# Mutating a minibinder against NmrA-like family domain-containing protein 1

The target was NmrA-like family domain-containing protein 1 from Rotaria socialis.

Target sequence: MKPVIVVVGATDQQGGSVINALINSNKWTVRGLSRNISSEGSQKLIANGVQIISCNIDCFDECVEAFKDAYGVFAMTNYWECGMTKEYEQGMNMVNAAKQQGVRHFIWSSLPDTKAISTVV

Starting binder: MNLKEAVKLLKEKYPDFRILLAQQDKENAYIIAVDKDGNNYFLTKKRSDEEGDFDKVKVDNKEIGELKAEFAELQLEYGPEKYPMESVAN

Computed backbone of the complex, before any changes:
């Protein structure tokens, strides 16, 4: 079975490219997260056969559920939409959820502190 | 120049850039960054170079996504010892 990689930020402009690249390598099962599955961006990914599940990363319990059985998480937070303080809160939810679920690799783009990436293994 | 030195150099030469992801291999240090206006850049510095500026290329969001996926796959597949990412506590 291919290891599960969760991609946070799946529907932003960079998220689609990350997902497509991971899928095209044929090494991973990709699980994309979306705050709104009904959105045009989410529906385009679903139509292309990408697994998309609902997750509000402001909610710790939803992050925990979304990371179940995940081998790795690649998280992209949107600095321009939420500002620095909210971005840090979302990142901490995800780091803590990843630790709780035993995620082997947590990679967090767009935050200045990369400590969380190196300590989740 | 190693990854920590390259990150320091970037902060000196481009103080307004936000680093999105940084990684090194045996030959280069690589940094993905964005400026205050939202422009994305891919910056490369050879491990053998101790002076000068980065090789800096403006890239679009598709290219950044592909680069991020490549960095992630190297770490996911081979581990952080072989392909370190920036994780400086200082």
């Amino acid at each position: 079975m291919k290891p599960v990689i969760v991609v946070v930020g799946a529907t932003d402009q960079q998220g689609g490219s990350v997902i497509n690249a991971l899928i095209n390598s044929n090494k991973w099962t990709v699980r994309g997260l979306s705050r709104n599955i009904s959105s045009e961006g989410s529906q385009k990914l679903i139509a292309n056969g990408v697994q998309i599940i609902s997750c509000n990363i402001d909610c710790f319990d939803e992050c925990v559920e979304a990371f179940k059985d995940a081998y790795g998480v690649f998280a992209m937070t949107n600095y321009w939409e939420c500002g620095m303080t909210k971005e840090y809160e979302q990142g901490m939810n995800m780091v803590n959820a990843a630790k709780q679920q035993g995620v082997r690799h947590f990679i967090w783009s767009s935050l200045p502190d990369t400590k969380a990436i190196s300590t989740v293994v | 120049m190693n990854l920590k030195e390259a990150v320091k150099l970037l902060k000196e030469k481009y103080p307004d850039f936000r680093i999105l992801l940084a990684q090194q291999d045996k030959e280069n240090a690589y940094i993905i960054a964005v400026d205050k206006d939202g422009n994305n850049y891919f910056l490369t510095k050879k491990r053998s170079d101790e002076e000068g500026d980065f090789d800096k290329v403006k890239v679009d969001n598709k290219e950044i996504g592909e680069l991020k996926a490549e960095f992630a796959e190297l770490q996911l597949e081979y581990g952080p010892e072989k392909y370190p990412m920036e994780s400086v506590a200082n």

Every structure and binding effect described here is a computational prediction, not a measurement.

## 1. Glu86Val + Val88Leu

This pair of binder loop mutations was predicted to be advantageous and became the working design. Val88 had made no lasting contact, whereas Leu88 lay against the target strand at Trp108, Ser109 and Ser110 and formed a backbone hydrogen bond with Trp108. The longer leucine probably helped anchor the loop, since position 86 stayed off the target, although neither mutation was tested alone.

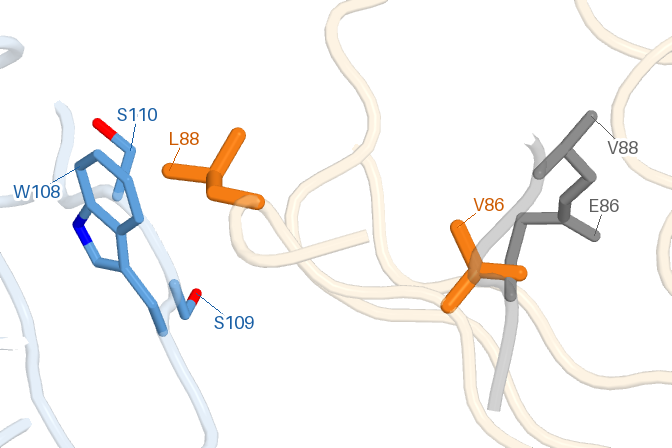
Val88Leu and Glu86Val near target Trp108, Ser109 and Ser110, with old side chains gray, new ones orange and target residues blue. Throughout, dashed lines are the polar contacts of just the one model drawn; the text follows the consensus of the predictions, so the two can differ.

## 2. Leu20Ile + Ala89Ile

The variant ranked worse than the working design. In the binder's first strand, Ile20 still touched target Ser110 but lost leucine's backbone hydrogen bond to Ser109. In the loop, Ile89 gave up alanine's contacts with target Phe106 and Trp108, and neighboring Leu88 lost its backbone bond. Isoleucine branches close to the main chain, which may have hindered a close approach at either site.

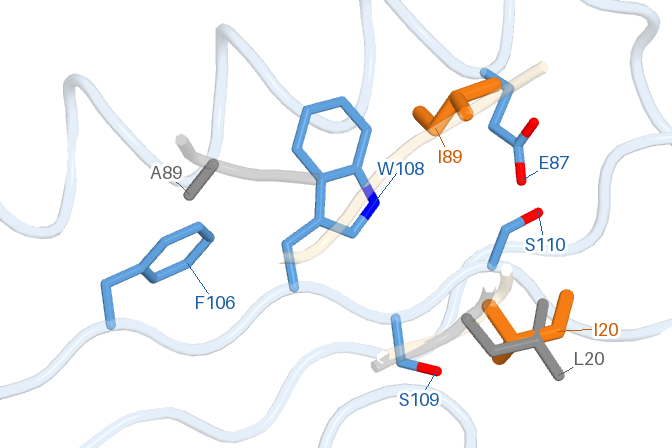
Leu20Ile and Ala89Ile with target Phe106, Trp108, Ser109 and Ser110.

## 3. Asn61Arg + Glu77Tyr

These mutations in the binder's second helix were predicted to be severely damaging. Asn61 had hydrogen-bonded to target Gln13 and Gln14, while Glu77 had formed a salt bridge with Lys27 and touched Trp28. Arginine is much longer than asparagine, and tyrosine lacks glutamate's charge. The complex could no longer be modelled reliably, so neither explanation could be checked.

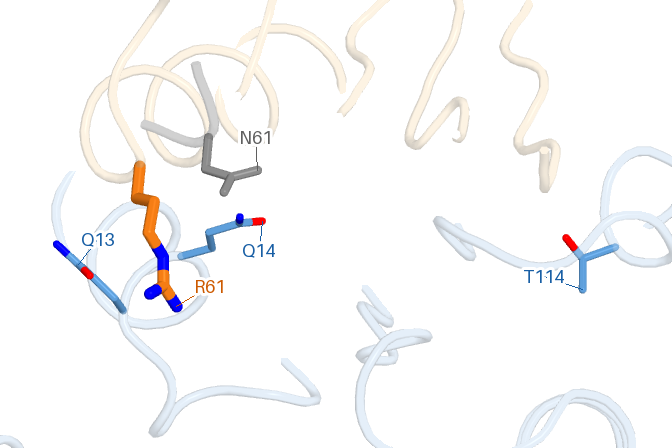
Asn61Arg beside target Gln13 and Gln14.

## 4. Lys36Pro + Lys62Phe

This step also ranked far worse, leaving the binder's placement uncertain. Its loop residue Lys36 had only grazed target Ile117, and helical Lys62 had made a backbone hydrogen bond with Ser17. Those contacts explained little, though proline's rigidity or the removal of positive charge might have mattered.

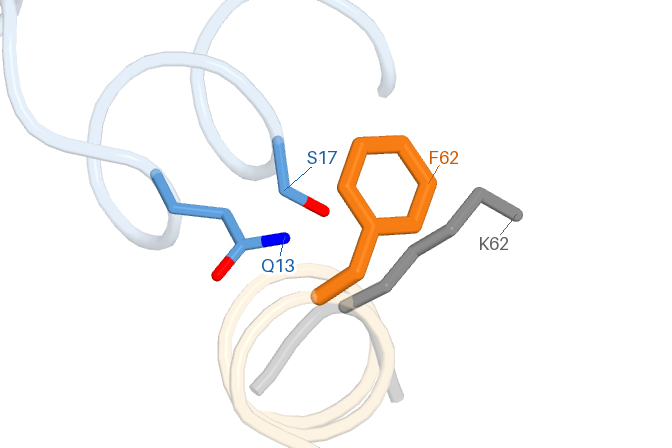
Lys62Phe near target Gln13 and Ser17.

## 5. Glu66Met + Glu73Tyr

Heavy damage was predicted for this pair in the second helix, and no dependable complex emerged. Binder Glu66 had shared a backbone hydrogen bond with target Ser17. Glu73 had rested against Leu22 and Trp28 while hydrogen-bonding to Ser25 and Trp28. An aromatic ring may be unable to reproduce that combination of a slim stem and a polar tip.

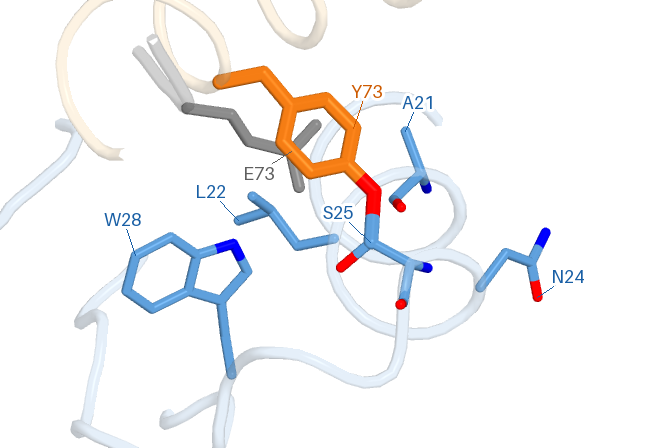
Glu73Tyr among target Leu22, Ser25 and Trp28.

## 6. Arg18Ile + Leu76Glu

The design ranked much worse, with no trustworthy binding arrangement. Arg18, in the binder's first strand, had made a salt bridge to target Glu87 and a hydrogen bond to Ser110, which isoleucine's side chain cannot supply. Helical Leu76 had nestled among target Ile5, Trp28, Tyr71 and His105. Placing a charge in that largely nonpolar patch was plausibly costly.

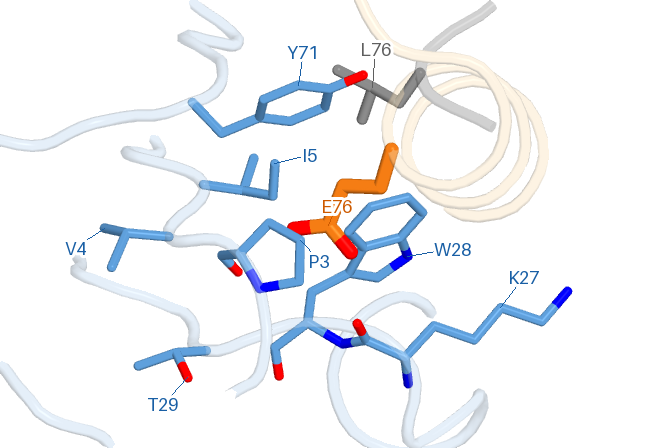
Leu76Glu, overlaid on the earlier pose, near target Ile5, Trp28 and Tyr71.

## 7. Arg18Glu + Glu73Asp

These mutations were predicted to be highly damaging, again without a credible docked structure. Binder Glu18 would face target Glu87 with a like charge. Asp73 kept its charge but, being shorter, might not reach target Ser25 and Trp28. Either change could have been responsible.

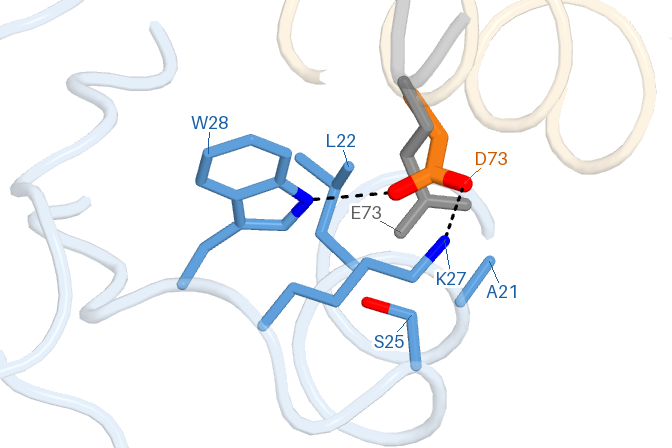
Glu73Asp near target Leu22, Ser25 and Trp28.

## 8. Val59Ala + Phe71Met

The pair ranked far better and was carried into the working design. Neither the binder's loop position 59 nor its helical position 71 engaged the target consistently, before or after. Binder Asn61 regained a contact with target Gln13, which hardly explained so large a gain. The smaller or more flexible side chains perhaps let the second helix settle more favorably.

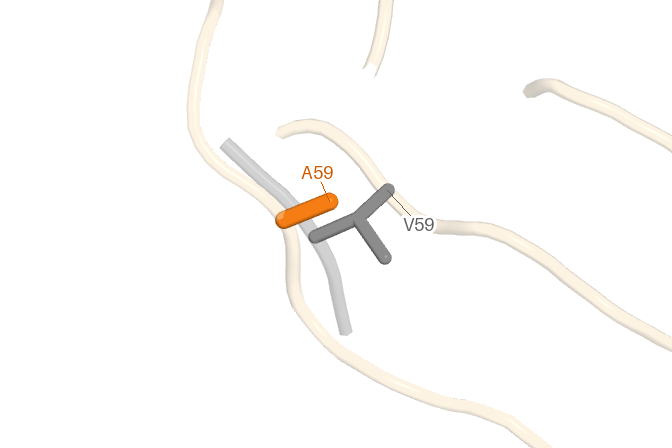
Val59Ala, with no target residue close enough to be drawn.

## 9. Gln75Phe + Met85Val

This combination ranked worse. On the binder's helix, Phe75 kept glutamine's contact with target Ile107 and added His105. In the loop, however, Val85 lost methionine's contact with Ile107, and Leu88 slipped off target Ser110. A loosened loop may have outweighed anything the ring offered.

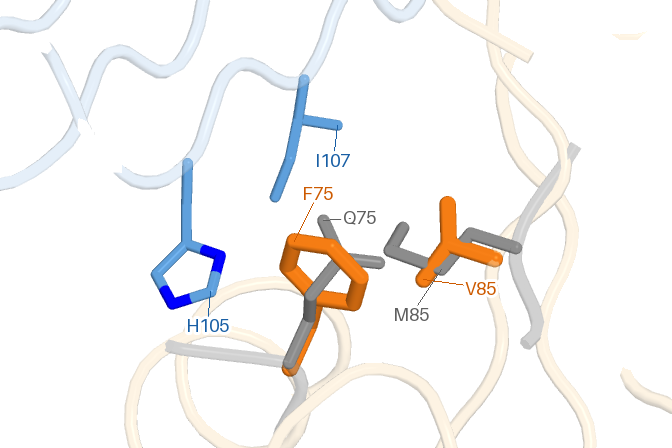
Gln75Phe and Met85Val beside target His105 and Ile107.

## 10. Leu21Tyr + Leu88Ala

The prediction for this step was damaging. In the binder's first strand, Tyr21 traded leucine's contact with target Phe74 for Ile107 while keeping Ser109. Ala88 touched only Ser110, losing Trp108, Ser109 and the backbone hydrogen bond. Contacts appeared elsewhere, including binder Arg18 against target Trp80, but apparently did not compensate.

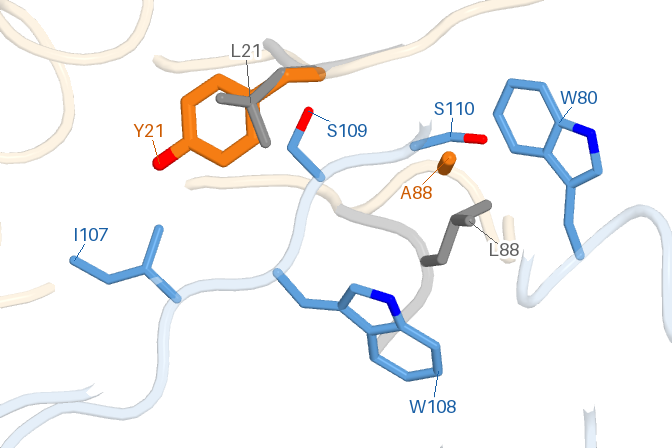
Leu21Tyr and Leu88Ala with target Ile107, Trp108, Ser109 and Ser110.

## 11. Leu20Met + Leu74Asn

These mutations were predicted to be advantageous, and the working design took on both. Binder Met20 preserved the backbone hydrogen bond to target Ser109 and shifted its side-chain contact from Ser110 to Leu111, a suitable nonpolar partner for a long, flexible chain. Helical position 74 stayed clear of the target, so any contribution from asparagine was probably indirect.

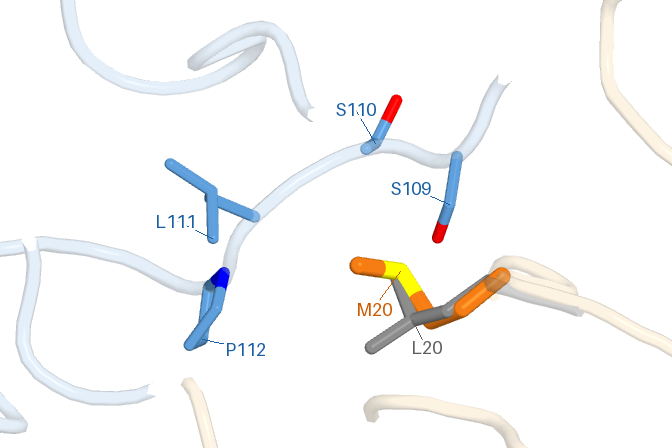
Leu20Met beside target Ser109, Ser110 and Leu111.

## 12. Asn61Leu + Ala69Met

The variant ranked far worse and could not be placed on the target with confidence. Leucine removed the amide through which binder Asn61 had hydrogen-bonded to target Gln14. Ala69, on the same helix, had fitted against target Val18 and Leu22, where methionine may have been too large.

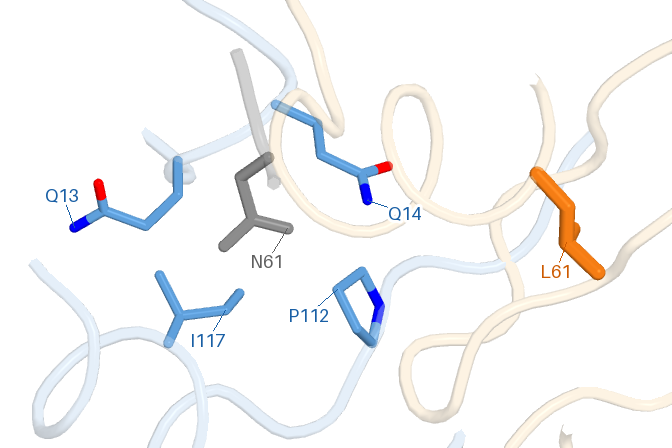
Asn61Leu, overlaid on the earlier pose, near target Gln13 and Gln14.

## 13. Leu21Tyr + Asn61Ala

A strongly damaging effect was predicted. Binder Ala61 still touched target Gln13 and Gln14 but lost the hydrogen bond to Gln14. Tyr21 this time kept target Phe74 and added Ile107, yet binder Leu88 withdrew from Ser109 and Ser110, and Ala89 from Phe106. That last contact had also vanished in step 10, suggesting that the larger tyrosine displaced the loop.

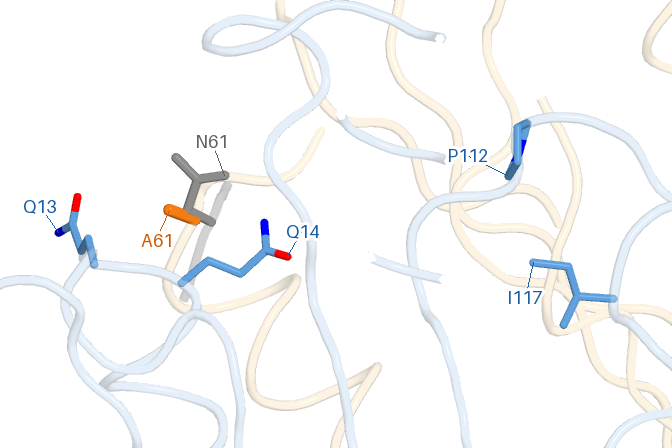
Asn61Ala beside target Gln13 and Gln14.

## 14. Glu66Asp + Leu88Asn

This pair ranked much worse. On the binder's helix, Asp66 merely brushed target Ser17 and Ala21, and the backbone hydrogen bonds from positions 62 and 66 to Ser17 disappeared. Asn88 kept its backbone bond and contact with target Trp108 and hydrogen-bonded to Ser110, but no longer lay against Ser109 or Ser110. Poorer seating of the helix, the loop or both was a plausible cause.

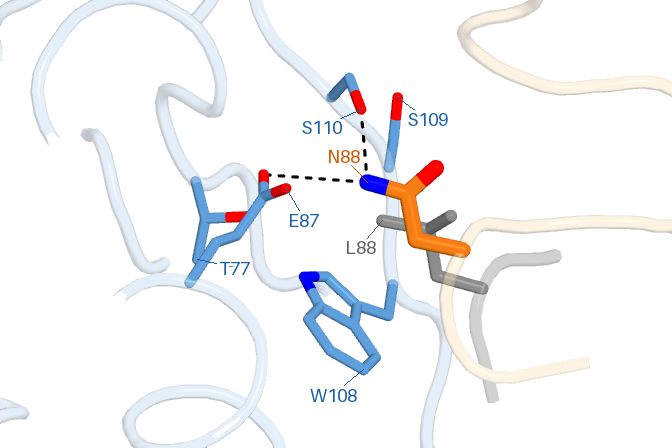
Leu88Asn with target Trp108, Ser109 and Ser110.

## 15. Arg18Gln + Asn40Gln

The mutations were predicted to be tolerated, ranking about level with the working design, and were not kept. Binder Gln18 touched target Trp80 but gave up arginine's links to Tyr79, Glu87 and Ser110. In the third strand, Gln40 hydrogen-bonded to target Gln14 and leaned on Pro112, both of which asparagine had only skimmed. These gains may have offset the losses, or the salt bridge may have mattered little.

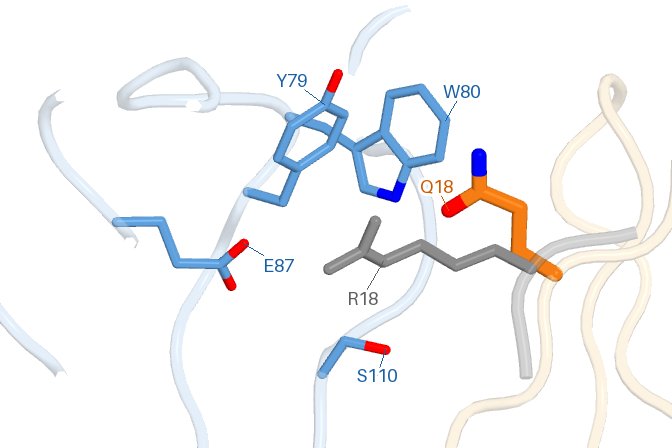
Arg18Gln among target Tyr79, Trp80, Glu87 and Ser110.

## 16. Leu21Ile + Lys36Val

This step ranked far worse. Binder Ile21 lost leucine's contact with target Phe74, while loop position 36 remained away from the target. Binder Leu88 also lost Trp108, including the backbone bond, and Ser109. As with tyrosine, a differently shaped side chain at 21 may have disturbed that loop, though Lys36Val could have contributed.

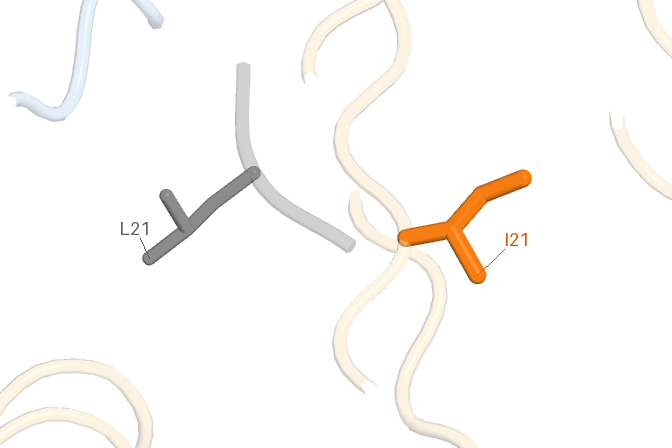
Leu21Ile, with the old binder overlaid on the new pose and no target residue near enough to be drawn.

## The final design

The best design came from step 11 and carried Leu20Met + Val59Ala + Phe71Met + Leu74Asn + Glu86Val + Val88Leu. It ranked far better than the start, with a confidently predicted interface.

Final binder: MNLKEAVKLLKEKYPDFRIMLAQQDKENAYIIAVDKDGNNYFLTKKRSDEEGDFDKVKADNKEIGELKAEMAENQLEYGPEKYPMVSLAN

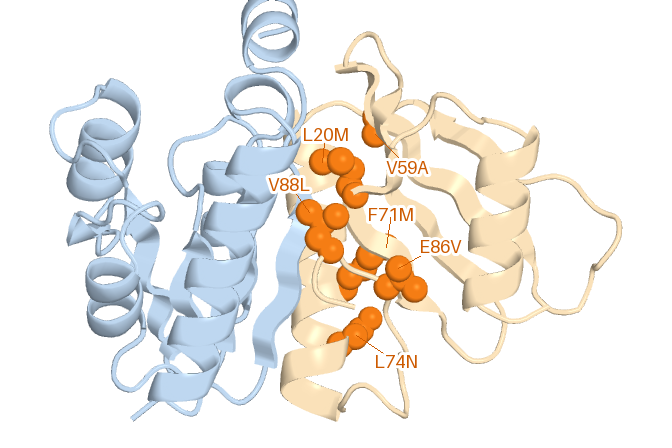
The final complex, with the target pale blue, the binder pale orange and side chains that differ from the start as orange spheres.

## What this target wants from a binder

Because mutations came in pairs, preferences at single positions remain inferences. Along the binder's second helix, the predictions favored a small amide at 61 for target Gln14, alanine at 69 against Val18 and Leu22, and leucine at 76 among Ile5, Trp28, Tyr71 and His105. They also favored glutamate at 66 near target Ser17, at 73 for Ser25 and Trp28, and at 77 for Lys27.

Around the target strand from Phe106 to Ser110, they favored methionine at binder positions 20 and 85, leucine at 21 and 88, and alanine at 89, with the backbone hydrogen bonds to Ser109 and Trp108 intact. Arginine at 18 suited target Glu87, though glutamine was tolerated alongside Gln40. Away from the target, alanine at 59 with methionine at 71 brought a large predicted gain.

The predictions disfavored designs that shortened Glu66 or Glu73, put a charge at 76, added bulk at 69, replaced Asn61 or Leu21, or pulled the loop around Leu88 away from the target.